# Fitting a nanobody to the flagellar chaperone FliS

The target is FliS, a bacterial secretion chaperone that holds flagellin before its export. The site is a helical surface that combines a hydrophobic patch with polar and charged side chains. All structures and binding effects described here are computed predictions, not experimental findings.

Target sequence: MYAQGIKEYQKVSTQTSIVDADPHRLVQLLFEGATSRISAAKGHIERKEYDKKSNQINSAINILGGLQESLNFDAGELAYNLERLYDYLIRRLFEANIRNDIGMLEEVNGLLMQIKSAWDEIRDQALQTMGNQRPA

Starting nanobody: QVQLVESGGGLVQAGGSLRLSCAASGFRRRPYYVNWFRRAPGKEREFVAAIFLRSDDEFYTDSVQGRFTISRDHAKNTVSLQMNSLRPEDTAVYYCAAGTPNLNDPDNYWGQGTRVTVSA

Folding the sequences together gives this model.
């Protein structure tokens, strides 16, 4: 399940290194994609490019929705806590989009960077767990 | 092939009502959410309403709060926008858009739009 959802998001990256990306790296790329799009939306608000801002926020919401759908609830309470956090971030992005609120976008980016930082720190452990689920 | 088809637009007098529908087909995975946007003449597209298909949570822009209701029909896989107390400023082309786990495209899928004209 988790690996299947991650492979569907390989199109987020535009570089050849994605073909070789392991499941942990794919999640890193998804976080990077979301934060990049939120940052772009901030710039679009500043330039009053509201159509482009909505496109970027919708794309970030799609990424977060995909991460949320890819959660493995057999991991226990952590997965449920992450589900609630992703739900908050998505709702916050919708509100930011409605109000053109850069501060809400900055809040979401800050939280995403904290999650990504924690994800980066557990790379070796994550690969062992994900590797145990792979054929061969 | 993924398709989003809007319907239900038309001409209505101020104070009247219309019900828009968005039919979704061809998705490999169910959309996470469905949005309604509108584009008035000479303006950029603006968000109108959204519904999350997992939770049925609803979101509305301030100008339509209390007048518009987004809902879905689980059996028909459609999303509707009930528009009450319509005003001339609601005149626009209304688009539905769906969010799916295809992350290569900022607005994954859009319909062609349905025109709503509200006369004074």
């Amino acid at each position: 399940m988790y690996a299947q959802g991650i492979k569907e998001y390989q199109k987020v990256s535009t570089q050849t290194s994605i073909v070789d990306a392991d499941p942990h790296r794919l999640v890193q790329l998804l976080f990077e994609g979301a934060t990049s799009r939120i940052s772009a939306a901030k710039g679009h608000i500043e330039r009053k490019e509201y159509d482009k801002k909505s496109n970027q926020i919708n794309s970030a919401i799609n990424i977060l929705g995909g991460l949320q759908e890819s959660l493995n609830f057999d991991a226990g309470e952590l997965a449920y806590n992450l589900e609630r956090l992703y739900d908050y971030l998505i709702r916050r992005l919708f509100e930011a989009n409605i109000r053109n609120d850069i501060g809400m976008l900055e809040e979401v980016n800050g939280l995403l960077m904290q999650i990504k930082s924690a994800w980066d720190e557990i790379r070796d452990q994550a690969l062992q767990t994900m590797g145990n689920q792979r054929p061969a | 092939q993924v398709q989003l088809v809007e319907s239900g637009g038309g001409l209505v007098q101020a104070g009247g009502s219309l019900r828009l529908s968005c039919a979704a087909s061809g998705f490999r995975r169910r959309p996470y959410y469905v949005n309604w946007f509108r584009r008035a003449p000479g303006k950029e597209r603006e968000f109108v309403a959204a519904i999350f298909l997992r939770s049925d949570d609803e979101f509305y822009t301030d100008s339509v709060q209390g007048r518009f209701t987004i809902s879905r029909d689980h059996a028909k896989n459609t999303v509707s926008l009930q528009m009450n107390s319509l005003r001339p400023e609601d005149t626009a082309v209304y688009y539905c858009a769906a969010g799916t786990p295809n992350l290569n495209d900022p607005d994954n899928y859009w319909g062609q739009g349905t025109r709503v004209t509200v006369s004074a």

Residues are numbered sequentially along each chain, not by an antibody scheme. Every swap is made in the nanobody, and each mutant is compared with the baseline, the best design up to that point.

## The CDR3 and CDR1 loops

Problem: Does isoleucine in place of Pro101 improve complementarity with FliS?

Solution: No, predicted binding worsens, and proline stays. Pro101, in CDR3, only grazes the target's Glu69, yet the isoleucine mutant cannot be placed reliably on FliS. So light a contact does not explain the loss. Proline's ring restricts the backbone and may hold the loop in a useful shape.

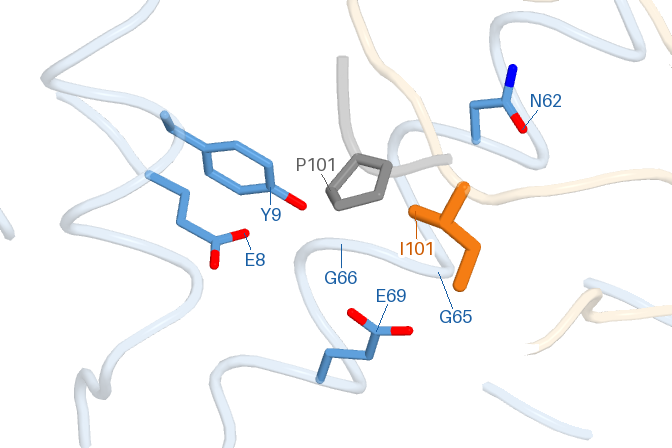
Isoleucine (orange) in place of Pro101 (gray), with target residues in blue, including Tyr9, Gly65 and Glu69. Each close-up shows one of several predicted models, with close polar atoms joined by dashes; a bond that most other predictions lack is treated as absent in the text.

Problem: Does tyrosine in place of Arg28 improve binding to the target?

Solution: No, it is predicted to be roughly neutral, and the baseline stands. Neither side chain at this CDR1 position keeps a steady contact with FliS, which probably explains why charge and ring are interchangeable. Elsewhere, the nanobody's Phe59 gains packing against the target's Phe94, while its Tyr33 loses a hydrogen bond to the target's Asn62.

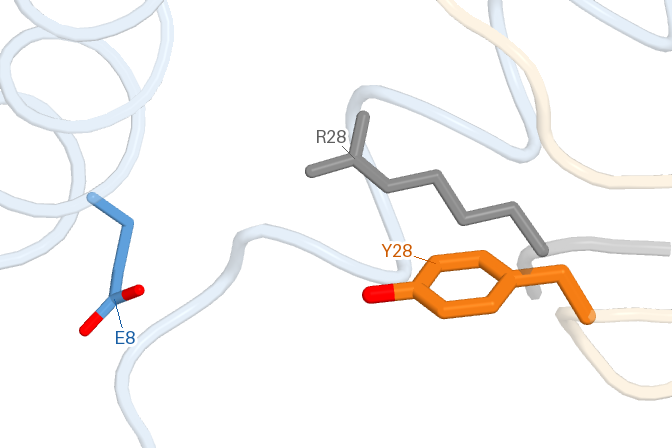
Tyrosine in place of Arg28, with the target's Glu8.

## Opposite the target's Phe94 and Asn62

Problem: Should phenylalanine in place of Ala50 go into the affinity-maturation round?

Solution: No; it seems to undermine modelled binding. The methyl group of Ala50, in CDR2, rests against the target's Phe94, whereas the mutant has no dependable pose. Aromatic rings often pair well, but there is probably too little room here for another.

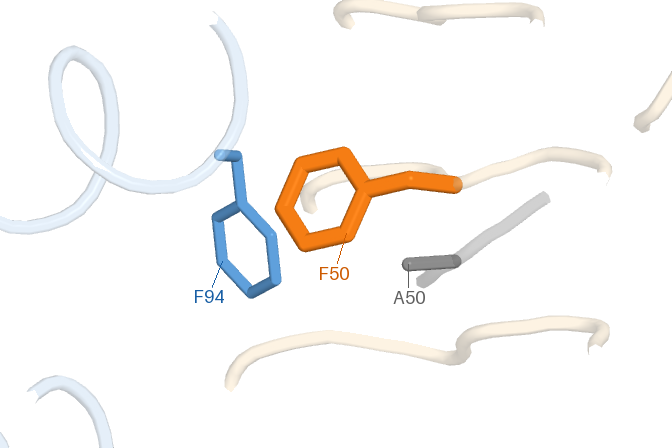
Phenylalanine in place of Ala50, with the target's Phe94.

Problem: Is binding to FliS worse or better with leucine in place of Ala50?

Solution: Worse, by prediction, so alanine stays. Its contact with the target's Phe94 again gives way to an uncertain placement. Leucine is hydrophobic but not aromatic, which points to bulk as the shared difficulty.

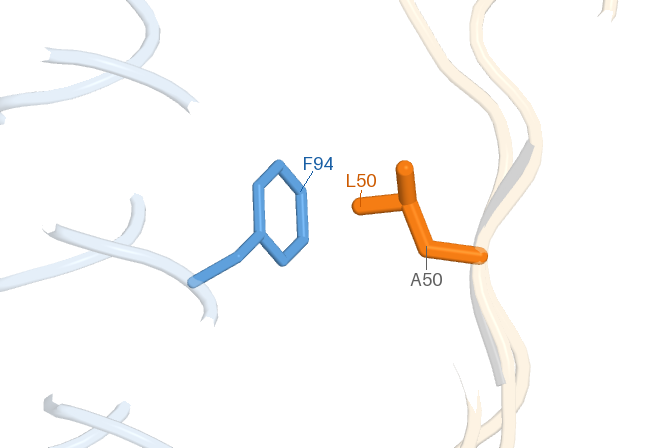
Leucine in place of Ala50, laid onto the earlier design's pose, with the target's Phe94.

Problem: Does the mutant with glutamine in place of Gly99 enhance binding?

Solution: Yes, it enhances predicted binding and becomes the baseline. Gly99, in CDR3, hardly reaches the target's Asn62. Glutamine hydrogen-bonds to that residue and to the backbone of the target's Asn58, its amide being both a donor and an acceptor.

The pose also shifts. The nanobody's Phe59 now meets the target's Glu95, its Tyr33 lets go of the target's Ile61 and Asn62, and its Leu103 leaves the target's Leu30. The gain may reflect this new seating as well as the hydrogen bonds.

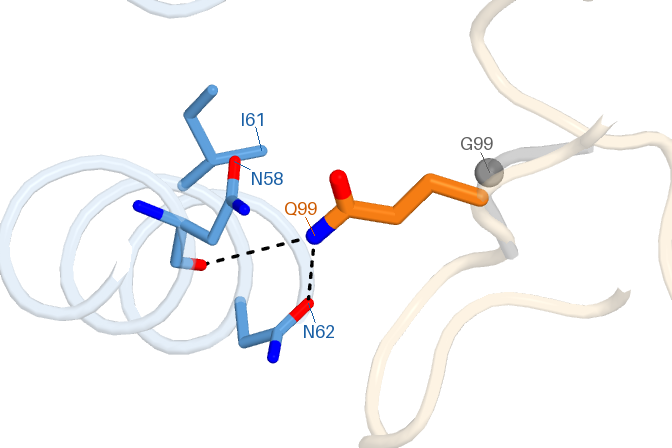
Glutamine in place of Gly99, with the old binder laid onto the new pose beside the target's Asn58, Ile61 and Asn62.

Problem: Does valine in place of Ala50 improve complementarity at the interface?

Solution: No, computed binding is essentially unchanged, and alanine is kept. Valine lies against the target's Phe94 as alanine does, although the nanobody's Gln99 loses its hydrogen bond to the target's Asn62. The space apparently accepts a modest enlargement without rewarding it.

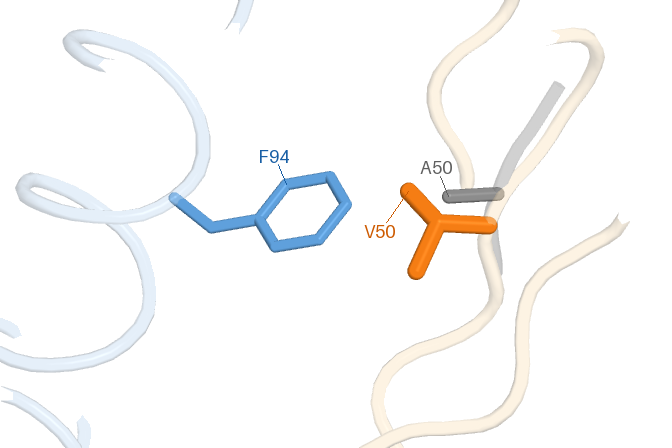
Valine in place of Ala50, with the target's Phe94.

Problem: Does lysine in place of Asn102 improve binding to FliS?

Solution: No, it makes predicted binding worse and is dropped. Asn102, in CDR3, only brushes the target's Asn62, and no convincing complex emerges with lysine. The contacts leave the cause open, though a long, charged side chain may be hard to accommodate in this loop.

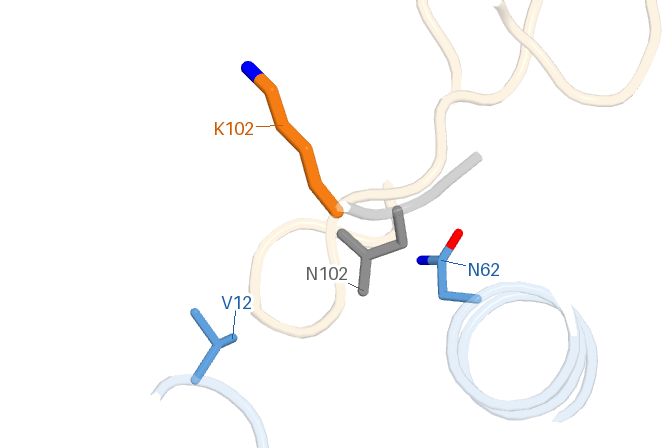
Lysine in place of Asn102, with the target's Val12 and Asn62.

## CDR2 along the target's Phe94 helix

Problem: Should serine in place of Phe59 go into the affinity-maturation round?

Solution: It is optional; modelled binding seems unaffected, and the baseline keeps phenylalanine. The ring lies against the target's Phe94 and Glu95, while serine hydrogen-bonds to that glutamate. The polar contact may make up for the lost packing.

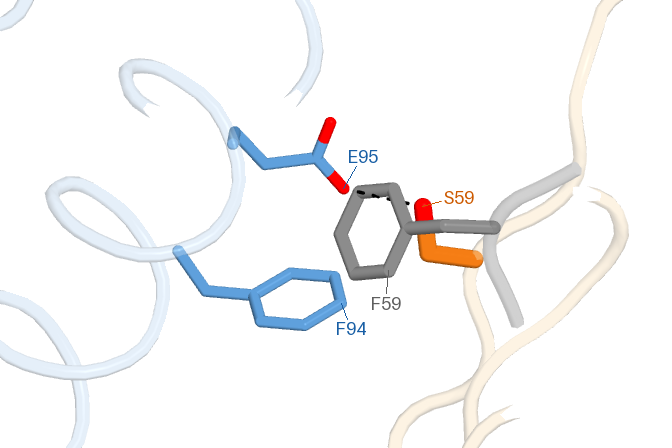
Serine in place of Phe59, with the target's Phe94 and Glu95.

Problem: Now that the nanobody carries Gln99, is binding worse or better with leucine in place of Ala50?

Solution: It is predicted to be far worse, and alanine remains. Alanine still touches the target's Phe94 in the shifted pose, while the leucine mutant again finds no reliable seat. With valine tolerated and both larger residues disfavored, a size limit is the likeliest reading.

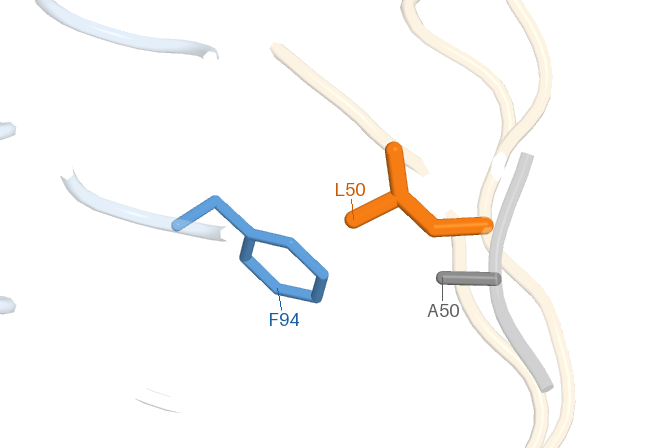
Leucine in place of Ala50, shown with the target's Phe94.

Problem: Does the mutant with tryptophan in place of Phe52 enhance binding?

Solution: No, expected binding is about the same, so the swap is not kept. Phenylalanine contacts the target's Arg91 and Phe94, and tryptophan its Ile90 and Arg91. The nanobody's Tyr32 and Pro101 also lose packing against the target's Ile61 and Glu69, respectively. The larger ring seems to rearrange contacts for no net benefit.

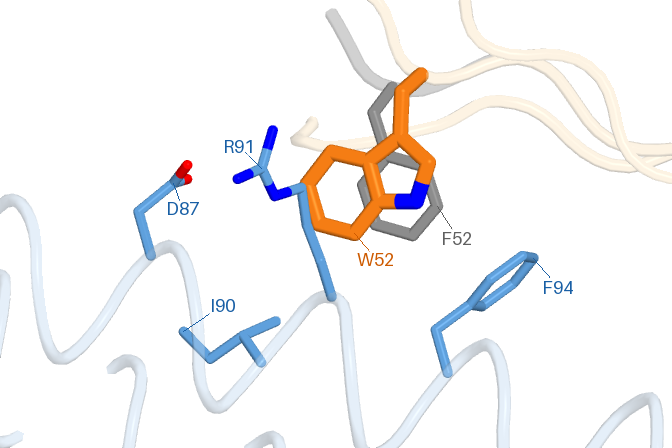
Tryptophan in place of Phe52, with the target's Asp87, Ile90, Arg91 and Phe94.

## Polar and charged positions in CDR3 and CDR2

Problem: Does isoleucine in place of Asn108 improve complementarity with the target?

Solution: No, predicted binding holds about level, and asparagine stays. Either residue at this CDR3 position merely skims the target's Asn58, so a hydrophobic group probably has little to bury itself against. Elsewhere, the nanobody's Phe59 gains contact with the target's Ile98, and its Asn35 loses contact with the target's Phe94.

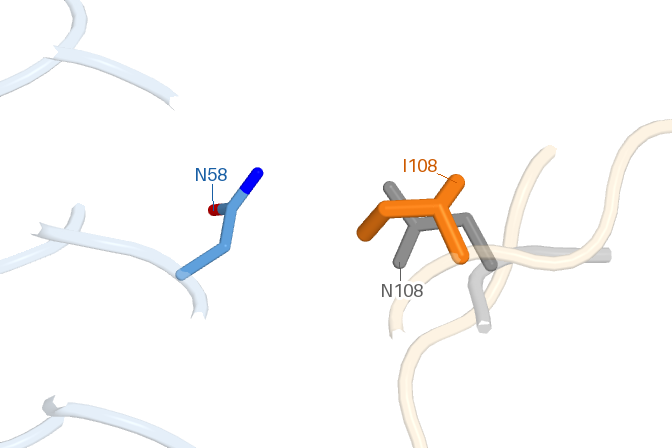
Isoleucine in place of Asn108, with the target's Asn58.

Problem: Does tyrosine in place of Arg54 improve binding to FliS?

Solution: No, it makes computed binding far worse, and arginine is retained. Arg54, in CDR2, pairs with the target's Glu69 in the starting design, but in this baseline it forms salt bridges with the target's Glu83 and Asp87. The mutant has no trustworthy pose, plausibly because a neutral ring cannot replace a positive charge beside these carboxylates.

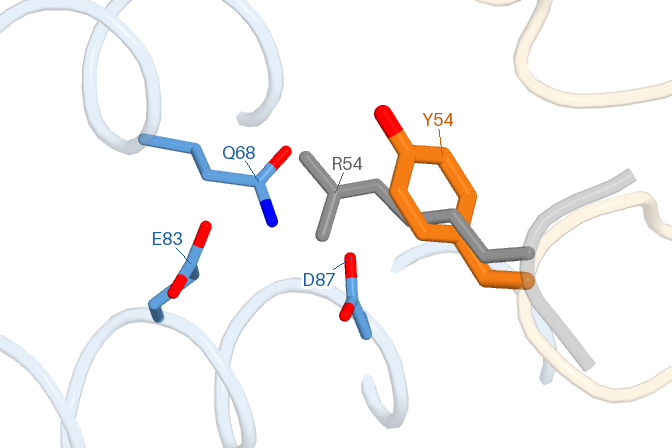
Tyrosine in place of Arg54, with the target's Gln68, Glu83 and Asp87.

Problem: Should threonine in place of Ser55 go into the affinity-maturation round?

Solution: Yes; it seems to boost predicted binding, and it joins Gln99 in the baseline. Ser55, in CDR2, makes only glancing contact with the target's Arg91, whereas threonine packs against the target's Asp87. It keeps the hydroxyl and adds a methyl group, which may fill a small gap beside the helix.

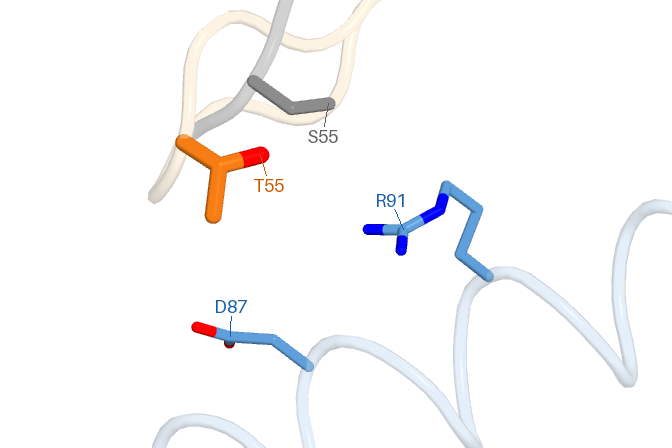
Threonine in place of Ser55, with the target's Asp87 and Arg91.

Problem: Is binding worse or better with glutamate in place of Asp57?

Solution: Neither; modelled binding is about the same, and aspartate stays. Both acids at this CDR2 position lie against the target's Arg91 and form a salt bridge with it. The flexible arginine can probably adjust to the extra methylene group.

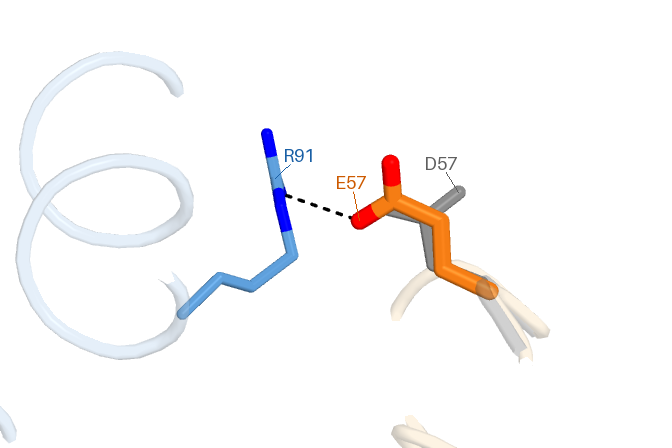
Glutamate in place of Asp57, with the target's Arg91.

## CDR1 near the target's Ile61 and Ile90

Problem: Does the mutant with phenylalanine in place of Tyr33 enhance binding?

Solution: Yes, it enhances computed binding and becomes the baseline. Tyr33 rests on the target's Phe94, and phenylalanine reaches the target's Ile90 as well. Tyrosine's original hydrogen bond to the target's Asn62 is already gone, so removing the hydroxyl may spare the cost of burying an unpaired polar group.

Elsewhere, the nanobody's Tyr32 gains a hydrogen bond to the target's Gln68 and packing against the target's Ile90, and its Phe52 trades the target's Phe94 for Asp87. Its Arg29 and Gln99 lose hydrogen bonds to the target's Tyr9 and Asn58 backbone, respectively.

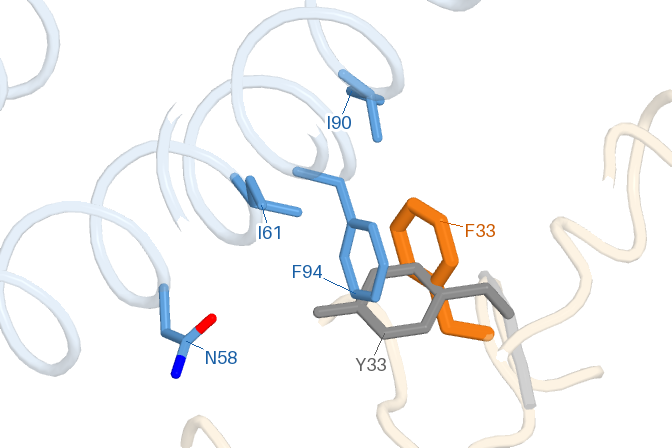
Phenylalanine in place of Tyr33, with the target's Asn58, Ile61, Ile90 and Phe94.

Problem: Does leucine in place of Tyr32 improve complementarity at the interface?

Solution: Yes, predicted binding improves, and the swap is kept. Tyrosine touches the target's Gly65 and Ile90 and hydrogen-bonds to its Gln68, while leucine settles against its Ile61 and Gly65. Glycine leaves a shallow hollow on a helix, which leucine may fit more comfortably than a broad ring.

The nanobody's Arg29 and Gln99 also regain hydrogen bonds to the target's Tyr9 and Asn62, respectively. Its Leu103 gains contact with the target's Val12, and its Arg54 loses packing against the target's Gln68.

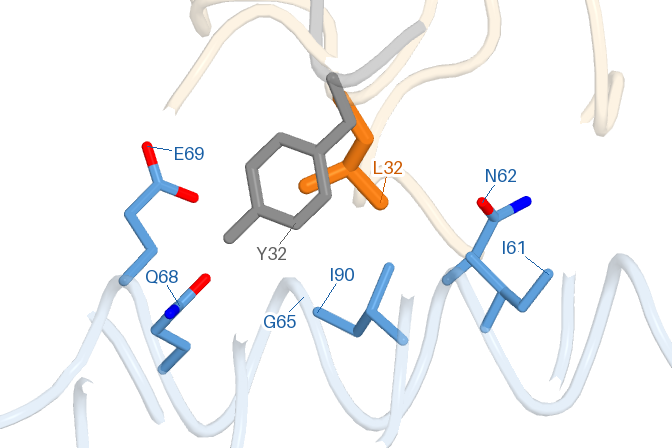
Leucine in place of Tyr32, with target residues including Ile61, Gly65, Gln68 and Ile90.

## The whole interface

The best design carries Leu32, Phe33, Thr55 and Gln99. It is predicted to bind far better than the starting nanobody, and its interface is modelled with confidence.

Final nanobody: QVQLVESGGGLVQAGGSLRLSCAASGFRRRPLFVNWFRRAPGKEREFVAAIFLRTDDEFYTDSVQGRFTISRDHAKNTVSLQMNSLRPEDTAVYYCAAQTPNLNDPDNYWGQGTRVTVSA

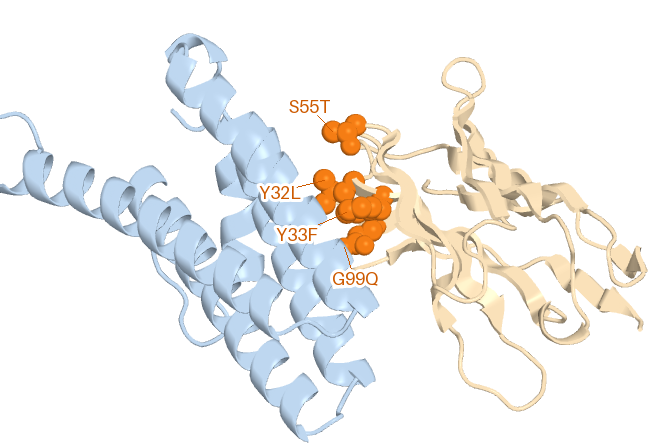
The final complex, with FliS in pale blue, the nanobody in pale orange and the side chains that differ from the start as orange spheres.

## What FliS wants from a binder

The predictions favor a well-fitted hydrophobic center. The nanobody's Leu32 covers the target's Ile61 and Gly65, while its Phe33, Phe47, Ala50, Phe52 and Phe59 share the target's Ile90, Phe94 and Ile98. Nanobody position 50 does best with a small side chain, alanine or valine, whereas position 52 tolerates tryptophan and position 59 serine.

Around that center, they favor matched charges and hydrogen bonds: arginine at nanobody position 54 for the target's Glu83 and Asp87, either acid at 57 for the target's Arg91, and glutamine at 99 for the target's Asn62. Threonine is preferred to serine at 55, although its packing is not among the final model's main contacts. In that model, the nanobody's Arg29 also pairs with the target's Glu8 and Glu69, and its Pro101 and Leu103 engage the target's Tyr9.

The nanobody swaps to avoid, by prediction, are leucine or phenylalanine at 50, tyrosine at 54, isoleucine at 101 and lysine at 102. The last two suggest that even a lightly touching CDR3 residue can be costly to replace.